Target, a Knr4/Smi1-like domain-containing protein from unclassified Betaproteobacteria: MNSIELMLAKWRAERVPLNPGAAALQLESLERLLGIPLPADLRSFYSAANGMEDYQHDSWMVSMWSTDRIVRERNVHEDEDEWGPFRDVAFADVIFSAWHFRFRIRHEGRVCVIAELTHEELPSLFVLFDVLMKRPDSIGLVGGRTTTK
Starting binder, a 93-residue minibinder: MSEEARELFDQISELIRKHADDPSESTVEELIDVVKELLEQADPDDPDAQKFVDDLEEIKEKSEDADDDDELDEVVDLLLGLVREYVRDAFWR

Structure prediction before any mutation:
């Protein structure tokens, strides 16, 4: 099973209410907000399950937003660094938006994930889910709880 | 994070969902009470501890004047903003 399937299985085991996979129009709305065609990791995830129901969270207090919530929140930050301009778009939060996870979109259409707690840049949503399952402390989730360590 | 803080966060989450489904003054009052309990866990040596308590009292006064669902939603947004500030100060800084 890939990391998306494993993450969804974990959330279902925790009884986190997940939305059904996103409809074509929901995916298109996210593409318009991001300004790019969805990369494979994003399309695979949102097609399989469209995030959590609003204001739900998992055992780490992570709330994974639906495409509708991402678009509704429209939490976009534009900036630039030594690698050029980028747009950050919030797509998930920790503890009622105390911190966010953000898609970082660069000029060439490359999308990575920013874990705001540690400012860690992860190359994809696949990697984020792998980190959440295996080493959540590496992105700052040391204050959360786990029963399986 | 303490087990008590975790339980309060779970209660906050439930009350937010309850309010989103059916806005009510009583749900907002319960939310204020839970946030008050959360703030009571603040380190007494934290120089911001009194500020959080004062901010909650201002929000409570605003809730007493809320006349419709939009004003109740505004109070909930303020409460969540206060929770975020507290969490950033207390748990992950």
């Amino acid at each position: 099973m890939n990391s998306i399937e494993l993450m969804l299985a974990k959330w279902r085991a925790e009884r986190v209410p997940l939305n059904p996979g996103a409809a074509a129009l929901q995916l298109e709305s996210l593409e318009r907000l991001l300004g790019i065609p969805l990369p494979a990791d994003l399309r695979s995830f949102y097609s399989a399950a469209n995030g959590m129901e609003d204001y739900q969270h998992d055992s780490w207090m992570v709330s994974m937003w639906s495409t509708d919530r991402i678009v509704r929140e429209r939490n976009v930050h534009e900036d630039e660094d030594e690698w050029g301009p980028f747009r950050d778009v919030a797509f998930a939060d920790v503890i009622f938006s105390a911190w966010h996870f953000r898609f970082r979109i660069r000029h060439e259409g490359r999308v990575c994930v920013i874990a705001e707690l540690t400012h860690e840049e992860l190359p994809s949503l696949f990697v984020l889910f792998d980190v959440l399952m295996k080493r959540p402390d590496s992105i700052g989730l040391v204050g959360g709880r786990t029963t399986t360590k | 994070m303490s087990e008590e803080a975790r339980e309060l966060f779970d209660q906050i989450s439930e009350l937010i969902r309850k309010h989103a489904d059916d806005p009510s003054e009583s749900t907002v009052e319960e939310l204020i009470d839970v946030v008050k309990e959360l703030l009571e866990q603040a380190d007494p040596d934290d120089p911001d501890a009194q500020k959080f308590v004062d901010d909650l009292e201002e929000i409570k006064e605003k809730s007493e004047d809320a006349d419709d669902d939009d004003e109740l939603d505004e109070v909930v947004d303020l409460l969540l903003g206060l929770v975020r500030e507290y969490v950033r100060d207390a748990f992950w800084r």

The starting binder used two of its helices. From helix 1, Phe9, Ile12, Ser13 and Ile16 lay against the target's Phe96, with Phe9 also reaching target Met61 and Ile95. Asp10 and Ser13 hydrogen-bonded to target His57, and Arg17 held Tyr55 and Gln56. From helix 4, Leu80, Arg84, Val87 and Arg88 covered the target's 95–99 stretch, and Trp92, just past the helix, sat on Ile95, Trp99, Leu117 and Gly140. So the site is a greasy, aromatic patch with polar edges. All structures and outcomes here were computed, not measured, so take every binding effect as a model's prediction. Each mutant was built on the reference, meaning the running best at that point.

## Mutant 1: Ala49Ile

This substitution put a larger greasy residue on helix 3, where Ala49 had no steady contact with the target. In this binder, Ala49Ile was predicted to reduce binding, so the reference stayed as it was. Ile49 didn't touch the target either. Two hydrogen bonds elsewhere disappeared, from Arg84 to the backbone of target Phe96 and from Arg88 to the backbone of Ser97. Why a change so far away would do that isn't clear from the contacts.

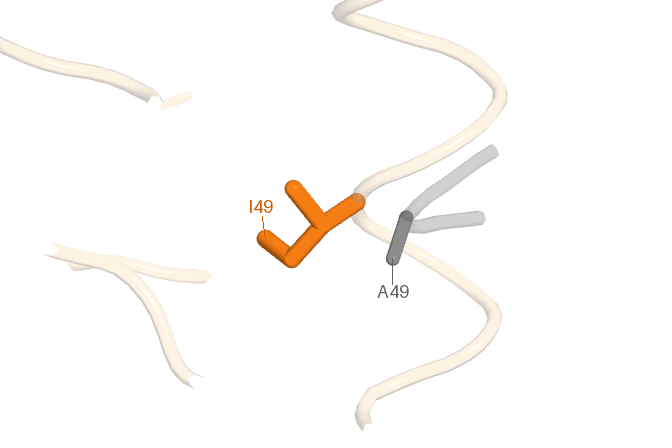
Close-up of Ala49Ile, with the old side chain in gray and the new one in orange; no target residue is close enough to be drawn. Dashes in these pictures mark polar contacts in a single prediction; some don't hold up in repeat predictions, and the text doesn't count them.

## Mutant 2: Asp10Val with Ser13Leu

Both substitutions were on helix 1. Asp10 and Ser13 each hydrogen-bonded to target His57, and Ser13 also touched Phe96. Predicted affinity was far lower than the reference's, and neither change was kept. The model gave no reliable placement for the mutant. Probably it matters that two polar partners of His57 became greasy side chains that can't hydrogen-bond, but the pair can't be split.

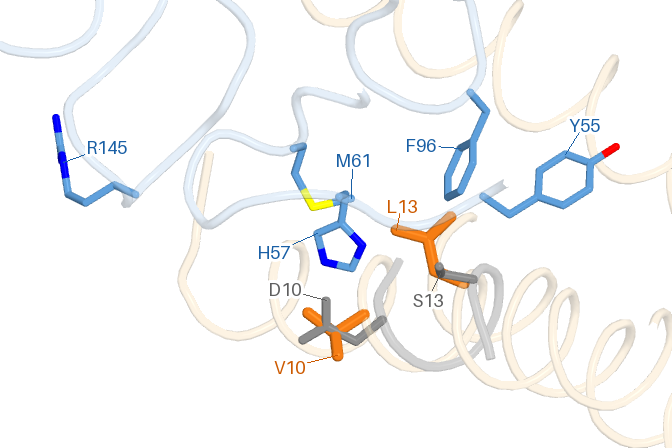
Close-up of Ser13Leu and Asp10Val, with target Tyr55, His57, Met61, Phe96 and Arg145.

## Mutant 3: Ile16Gln

Ile16, on helix 1, lay against target Tyr55 and Phe96. With Gln there instead, the interface was predicted to bind about as well as before, and the reference didn't change. Gln16 still covered Tyr55 but let go of Phe96, and neighboring Arg17 lost its packing on Gln56. A polar side chain seems tolerable here, perhaps because Gln is long enough to keep the Tyr55 contact.

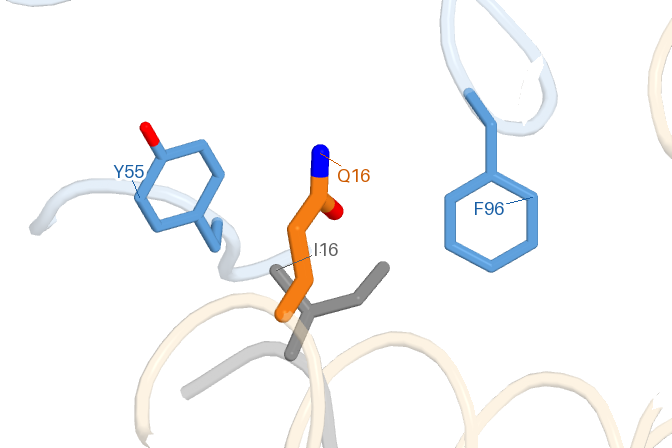
Close-up of Ile16Gln, with target Tyr55 and Phe96.

## Mutant 4: Arg6Ala with Arg17Lys

Arg6 only grazed target Arg145. Arg17 did much more: it hydrogen-bonded to the backbone of Tyr55 and to Gln56, and packed on both. The binder ended up binding far worse, by prediction, so both substitutions were dropped. Ala6 rested on Arg145, Lys17 formed a salt bridge with target Glu53 while still touching Gln56, and Leu80 picked up Tyr55. One likely factor is that Lys17 kept the positive charge but not Arg17's hydrogen bonds, though Arg6Ala may have contributed.

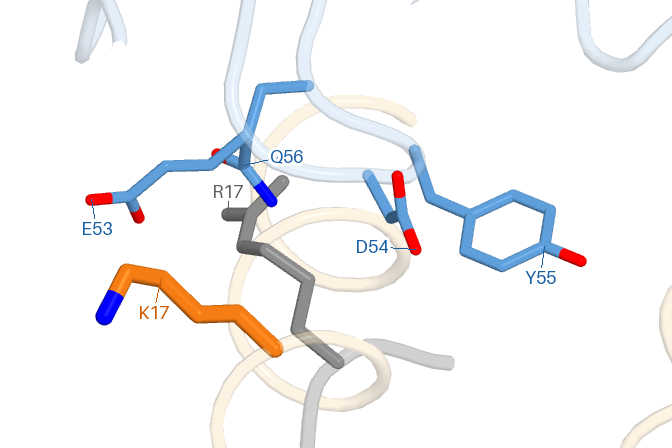
Close-up of Arg17Lys, with target Glu53, Asp54, Tyr55 and Gln56.

## Mutant 5: Phe9Leu with Ile16Phe

Phe9 sat on target Met61, Ile95 and Phe96, while Ile16 covered Tyr55 and Phe96. What this pair did, basically, was reduce predicted binding by a wide margin, and the reference stood. No trustworthy pose came out of the model. Leu9 is smaller and not aromatic, while Phe16 is bulkier than Ile, so either could have upset the fit around Phe96. This mutant can't say which.

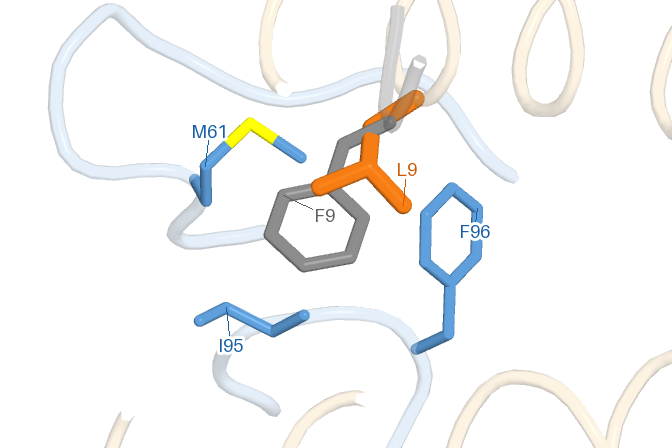
Close-up of Phe9Leu, with target Met61, Ile95 and Phe96.

## Mutant 6: Arg6Phe

Here Arg6, the residue that just grazed target Arg145, became an aromatic. The substitution seemed to enhance affinity, as predicted, and Arg6Phe was carried forward into the reference. Phe6 packed on both Met61 and Arg145. The likely reason is simple: a positive charge facing another positive charge was swapped for a greasy ring that can cover Met61.

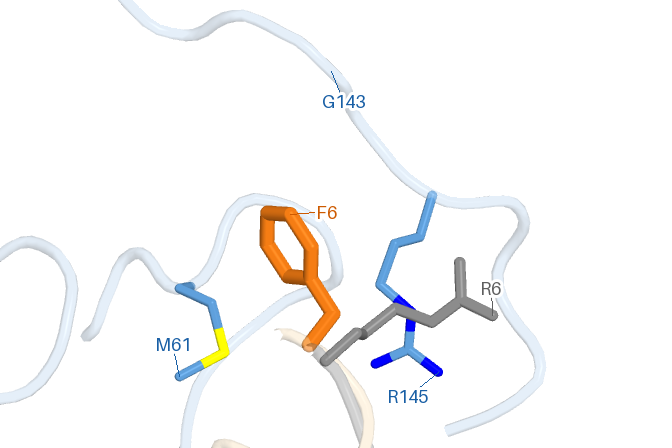
Close-up of Arg6Phe, with target Met61, Gly143 and Arg145.

## Mutant 7: Phe6Ser with Arg17Lys

The new Phe6 touched Met61 and Arg145, and Arg17 was still hydrogen-bonded to the backbone of Tyr55 and packed on Tyr55 and Gln56. In this binder, the two substitutions together were predicted to weaken binding severely, so Phe6 and Arg17 stayed. Ser6 hydrogen-bonded to Arg145 but was too small to hold on to Met61. Lys17 again paired with Glu53 and lost Tyr55. Ser13's bond to His57 and Arg88's bond to the Ser97 backbone went too. The blame can't be divided.

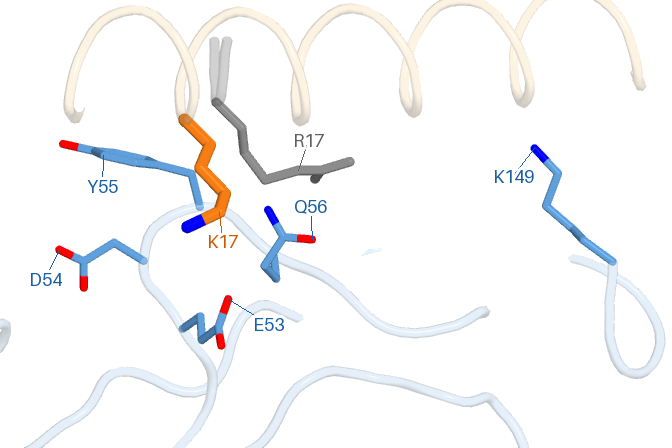
Close-up of Arg17Lys, with target Glu53, Asp54, Tyr55, Gln56 and Lys149.

## Mutant 8: Asp10Gln

By now Asp10 was making a salt bridge with target Arg145 as well as its hydrogen bond to His57. Predicted affinity for the Gln10 mutant was far below the reference's, and Asp10 was retained. The model couldn't place this mutant with confidence. Gln is uncharged and also longer than Asp, and that extra length may be hard to fit at this spot.

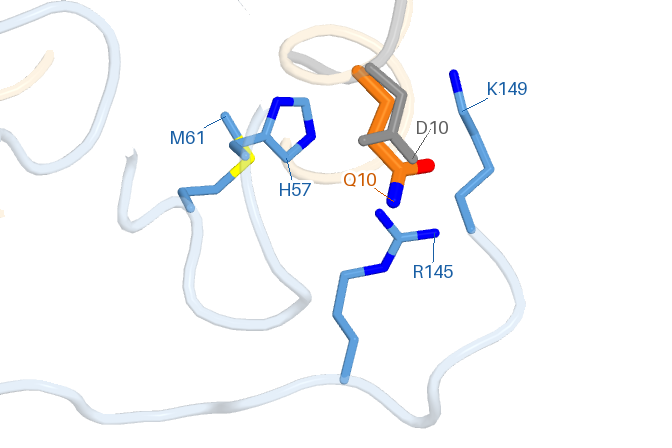
Close-up of Asp10Gln, with the mutant laid onto the earlier design's pose and target His57, Met61, Arg145 and Lys149 shown.

## Mutant 9: Ile16Gln with Leu80Met

Ile16 touched Tyr55 and Phe96, and Leu80, on helix 4, touched Phe96. For this double mutant, the interface was predicted to bind better, and both substitutions joined the reference. Gln16 kept Tyr55 and Met80 kept Phe96. Glu7 gained a salt bridge with target Lys149, and the backbone of Phe6 a hydrogen bond to Arg145, while Arg17 lost its Tyr55 backbone bond and its Gln56 packing. Flexible, greasy Met plausibly suits an aromatic partner, but the credit belongs to the pair.

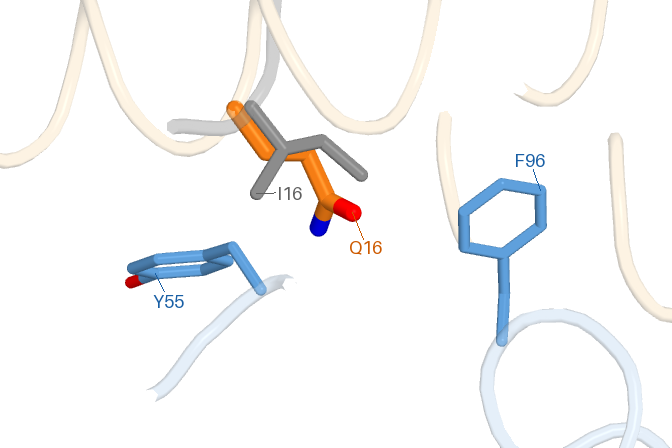
Close-up of Ile16Gln, with target Tyr55 and Phe96.

## Mutant 10: Asp10Asn

Asp10 still held His57 and its salt bridge with Arg145. With Asn, the binder ended up binding about as well as before, by prediction, so Asp stayed. Asn10 kept the His57 hydrogen bond but not the salt bridge. Met1 gained Met61 and Phe6 gained Ser59, while Phe6's backbone bond to Arg145 and Glu7's contacts with Lys149 were lost. Asn is nearly the same size as Asp, which may be why it fits, and the charge looks dispensable.

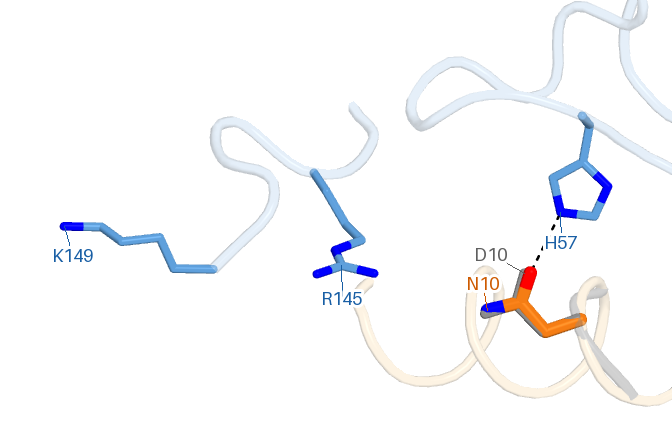
Close-up of Asp10Asn, with target His57, Arg145 and Lys149.

## Mutant 11: Asp65Gly

Asp65 is on helix 3, with no steady target contact. What Asp65Gly did, basically, was leave predicted binding as it was, and the reference was unchanged. Gly65 made no contact, and Glu7 let go of Lys149. That suggests the Glu7 salt bridge adds little to the prediction.

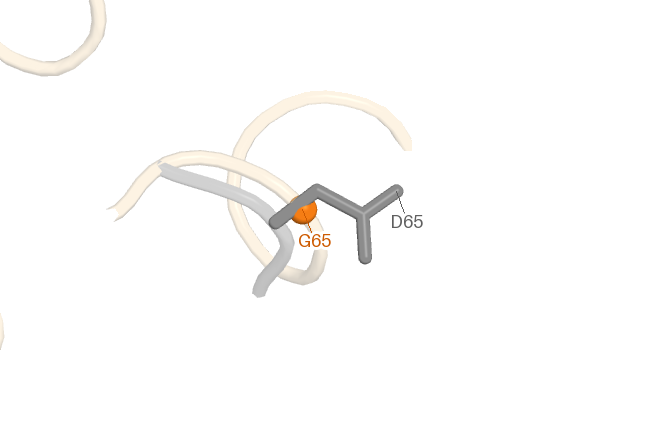
Close-up of Asp65Gly; no target residue is close enough to be drawn.

## Mutant 12: Asp10Asn with Glu25Asn

Asp10 was as described above, and Glu25, on helix 2, had no steady target contact. The pair seemed to leave predicted affinity intact, and neither was adopted. Asn10 kept His57 and lost the Arg145 salt bridge, and Asn25 touched nothing. The Phe6 backbone bond and Glu7's hold on Lys149 vanished again, with no visible cost.

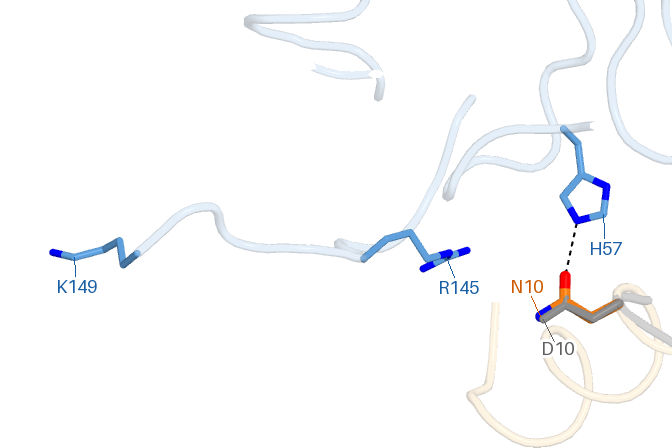
Close-up of Asp10Asn, with target His57, Arg145 and Lys149.

## Mutant 13: Ile32Ala

Ile32, also on helix 2, made no steady contact with the target. In this binder, trimming it to Ala was not predicted to alter binding, and Ile32 remained. Ala32 stayed clear of the target too, and the same Phe6 and Glu7 contacts dropped out. What the smaller side chain does to the binder's own stability is a separate question.

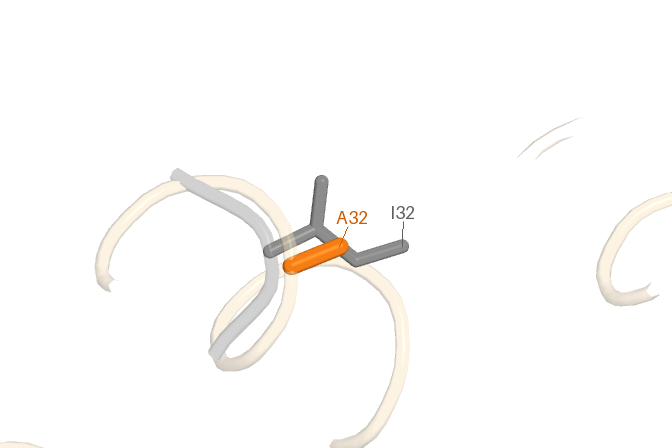
Close-up of Ile32Ala; no target residue is close enough to be drawn.

## Mutant 14: Val87Ala

Val87, on helix 4, packed on target Ile95, Ala98 and Trp99. Predicted affinity for the Ala mutant was similar to the reference's, so Val was kept. The smaller Ala87 reached only Ile95. Trp92 gained a hydrogen bond to the Gly140 backbone, which may have helped offset the loss, while Phe6's backbone bond and Glu7's contacts went missing.

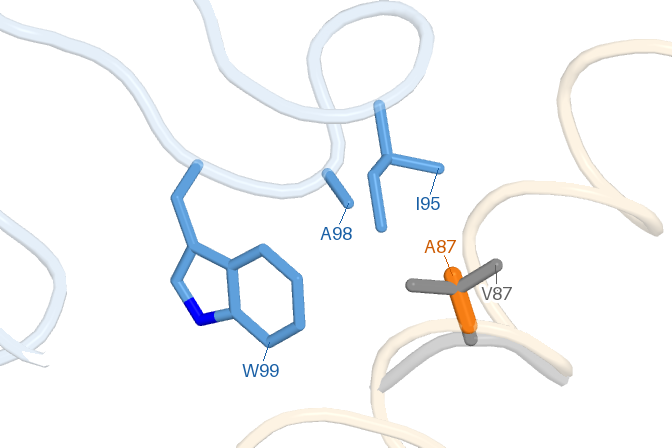
Close-up of Val87Ala, with target Ile95, Ala98 and Trp99.

## Mutant 15: Glu3Val with Glu7Ile

Glu3 brushed target Arg145 and Lys149, and Glu7 had its salt bridge with Lys149. With both acids gone, the interface was predicted to bind no differently, and the reference held. Val3 packed on Thr148, Ile7 found no steady partner, and Phe6's backbone bond was lost. These charges at the rim seem optional, at least as a pair.

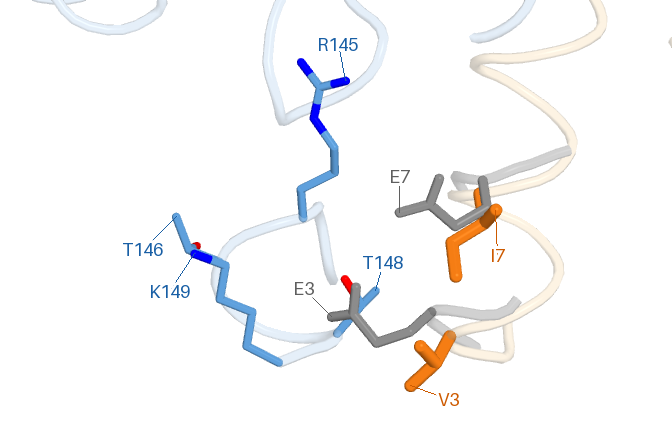
Close-up of Glu3Val and Glu7Ile, with target Arg145, Thr146, Thr148 and Lys149.

## Mutant 16: Trp92Gly

Trp92 had covered several target residues in the starting design, but in the current reference it made no steady contact. After the substitution the binder was predicted to bind about as well as before, and Trp92 stayed. Gly92 just grazed Trp99, and Glu7 lost Lys149. With so little contact to give up, a flat result makes sense.

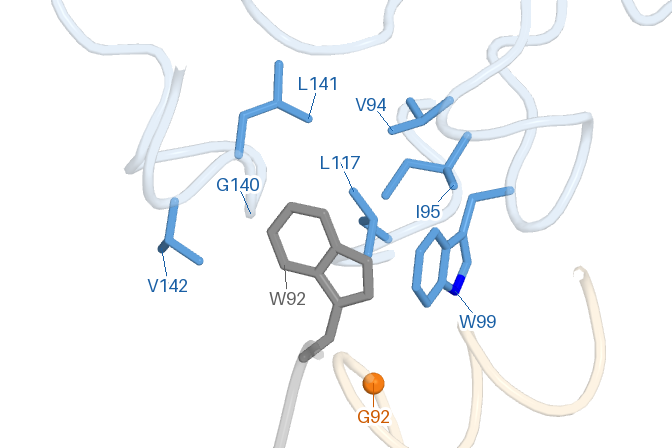
Close-up of Trp92Gly, with target Val94, Ile95, Trp99, Leu117, Gly140, Leu141 and Val142.

## Mutant 17: Ile12Thr with Arg88Thr

Ile12 packed on Phe96. Arg88 hydrogen-bonded to the backbones of Ser97 and Ala98 and lay against Ala98 and Trp99. What these two did together, basically, was cut predicted binding sharply, so both originals stayed. No dependable pose emerged. Thr is shorter than Arg and less greasy than Ile, so both anchors were probably weakened, in unknown proportion.

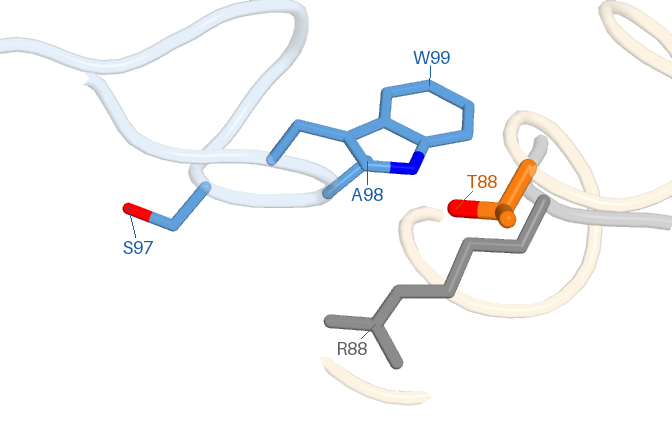
Close-up of Arg88Thr, with the mutant laid onto the earlier design's pose and target Ser97, Ala98 and Trp99 shown.

## Mutant 18: Gln16Phe with Trp92Tyr

Gln16 covered Tyr55, and Trp92 was without a steady partner. The pair seemed to diminish predicted affinity greatly, and the reference was left alone. Yet Phe16 packed on Tyr55 and Phe96, Tyr92 on Ile95, Trp99, Leu117 and Val142, and Ser13 gained the Tyr55 backbone and Phe96. The usual Phe6 and Glu7 contacts were lost, but they were also lost in mutants that held level. The contacts don't explain this one.

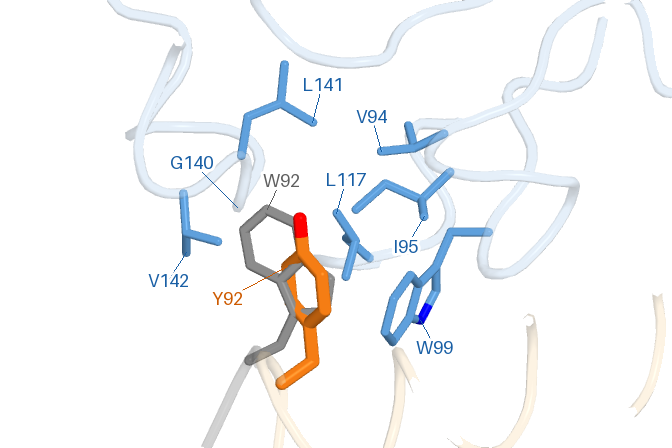
Close-up of Trp92Tyr, with target Val94, Ile95, Trp99, Leu117, Gly140, Leu141 and Val142.

## Where it ended up

The overall best was the mutant 9 design, which carries Arg6Phe, Ile16Gln and Leu80Met and was predicted to bind far better than the start.

Final binder: MSEEAFELFDQISELQRKHADDPSESTVEELIDVVKELLEQADPDDPDAQKFVDDLEEIKEKSEDADDDDELDEVVDLLMGLVREYVRDAFWR

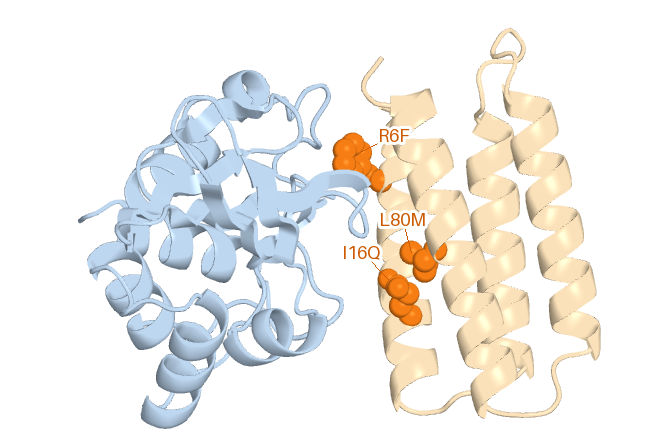
The whole final complex, with the target in pale blue, the binder in pale orange, and the side chains that differ from the start as orange spheres.

## What this target wants from a binder

The predictions favor a greasy core on helix 1 and helix 4, built around target Phe96. Phe9, Ile12 and Met80 supply it in the final design. Changes at 9 and 12 came only in pairs that did far worse, so keeping Phe9 and Ile12 is the cautious choice. Position 6 favors an aromatic that covers Met61 beside Arg145. Arg was worse there, and Ala and Ser appeared only in poor pairs.

Position 10 wants a short side chain that can hydrogen-bond to His57. Asp and Asn were level, while the longer Gln fared far worse. Ser13 shares that job, but it was changed only alongside Asp10. At 16, Gln works against Tyr55, and both mutants with Phe there did far worse, each with a second change. At 17, keep Arg: Lys failed twice, though never alone. Arg88, with its hydrogen bonds to the target's backbone, also looks worth keeping, on the evidence of one double mutant.

There is more freedom at Val87, which tolerated Ala, at Trp92, which tolerated Gly, and at the acids at 3 and 7. Don't count contacts and stop there, since the last mutant added several and was still predicted to be much worse. And don't assume that positions away from the target are neutral: Asp65Gly and Ile32Ala were, but Ala49Ile wasn't.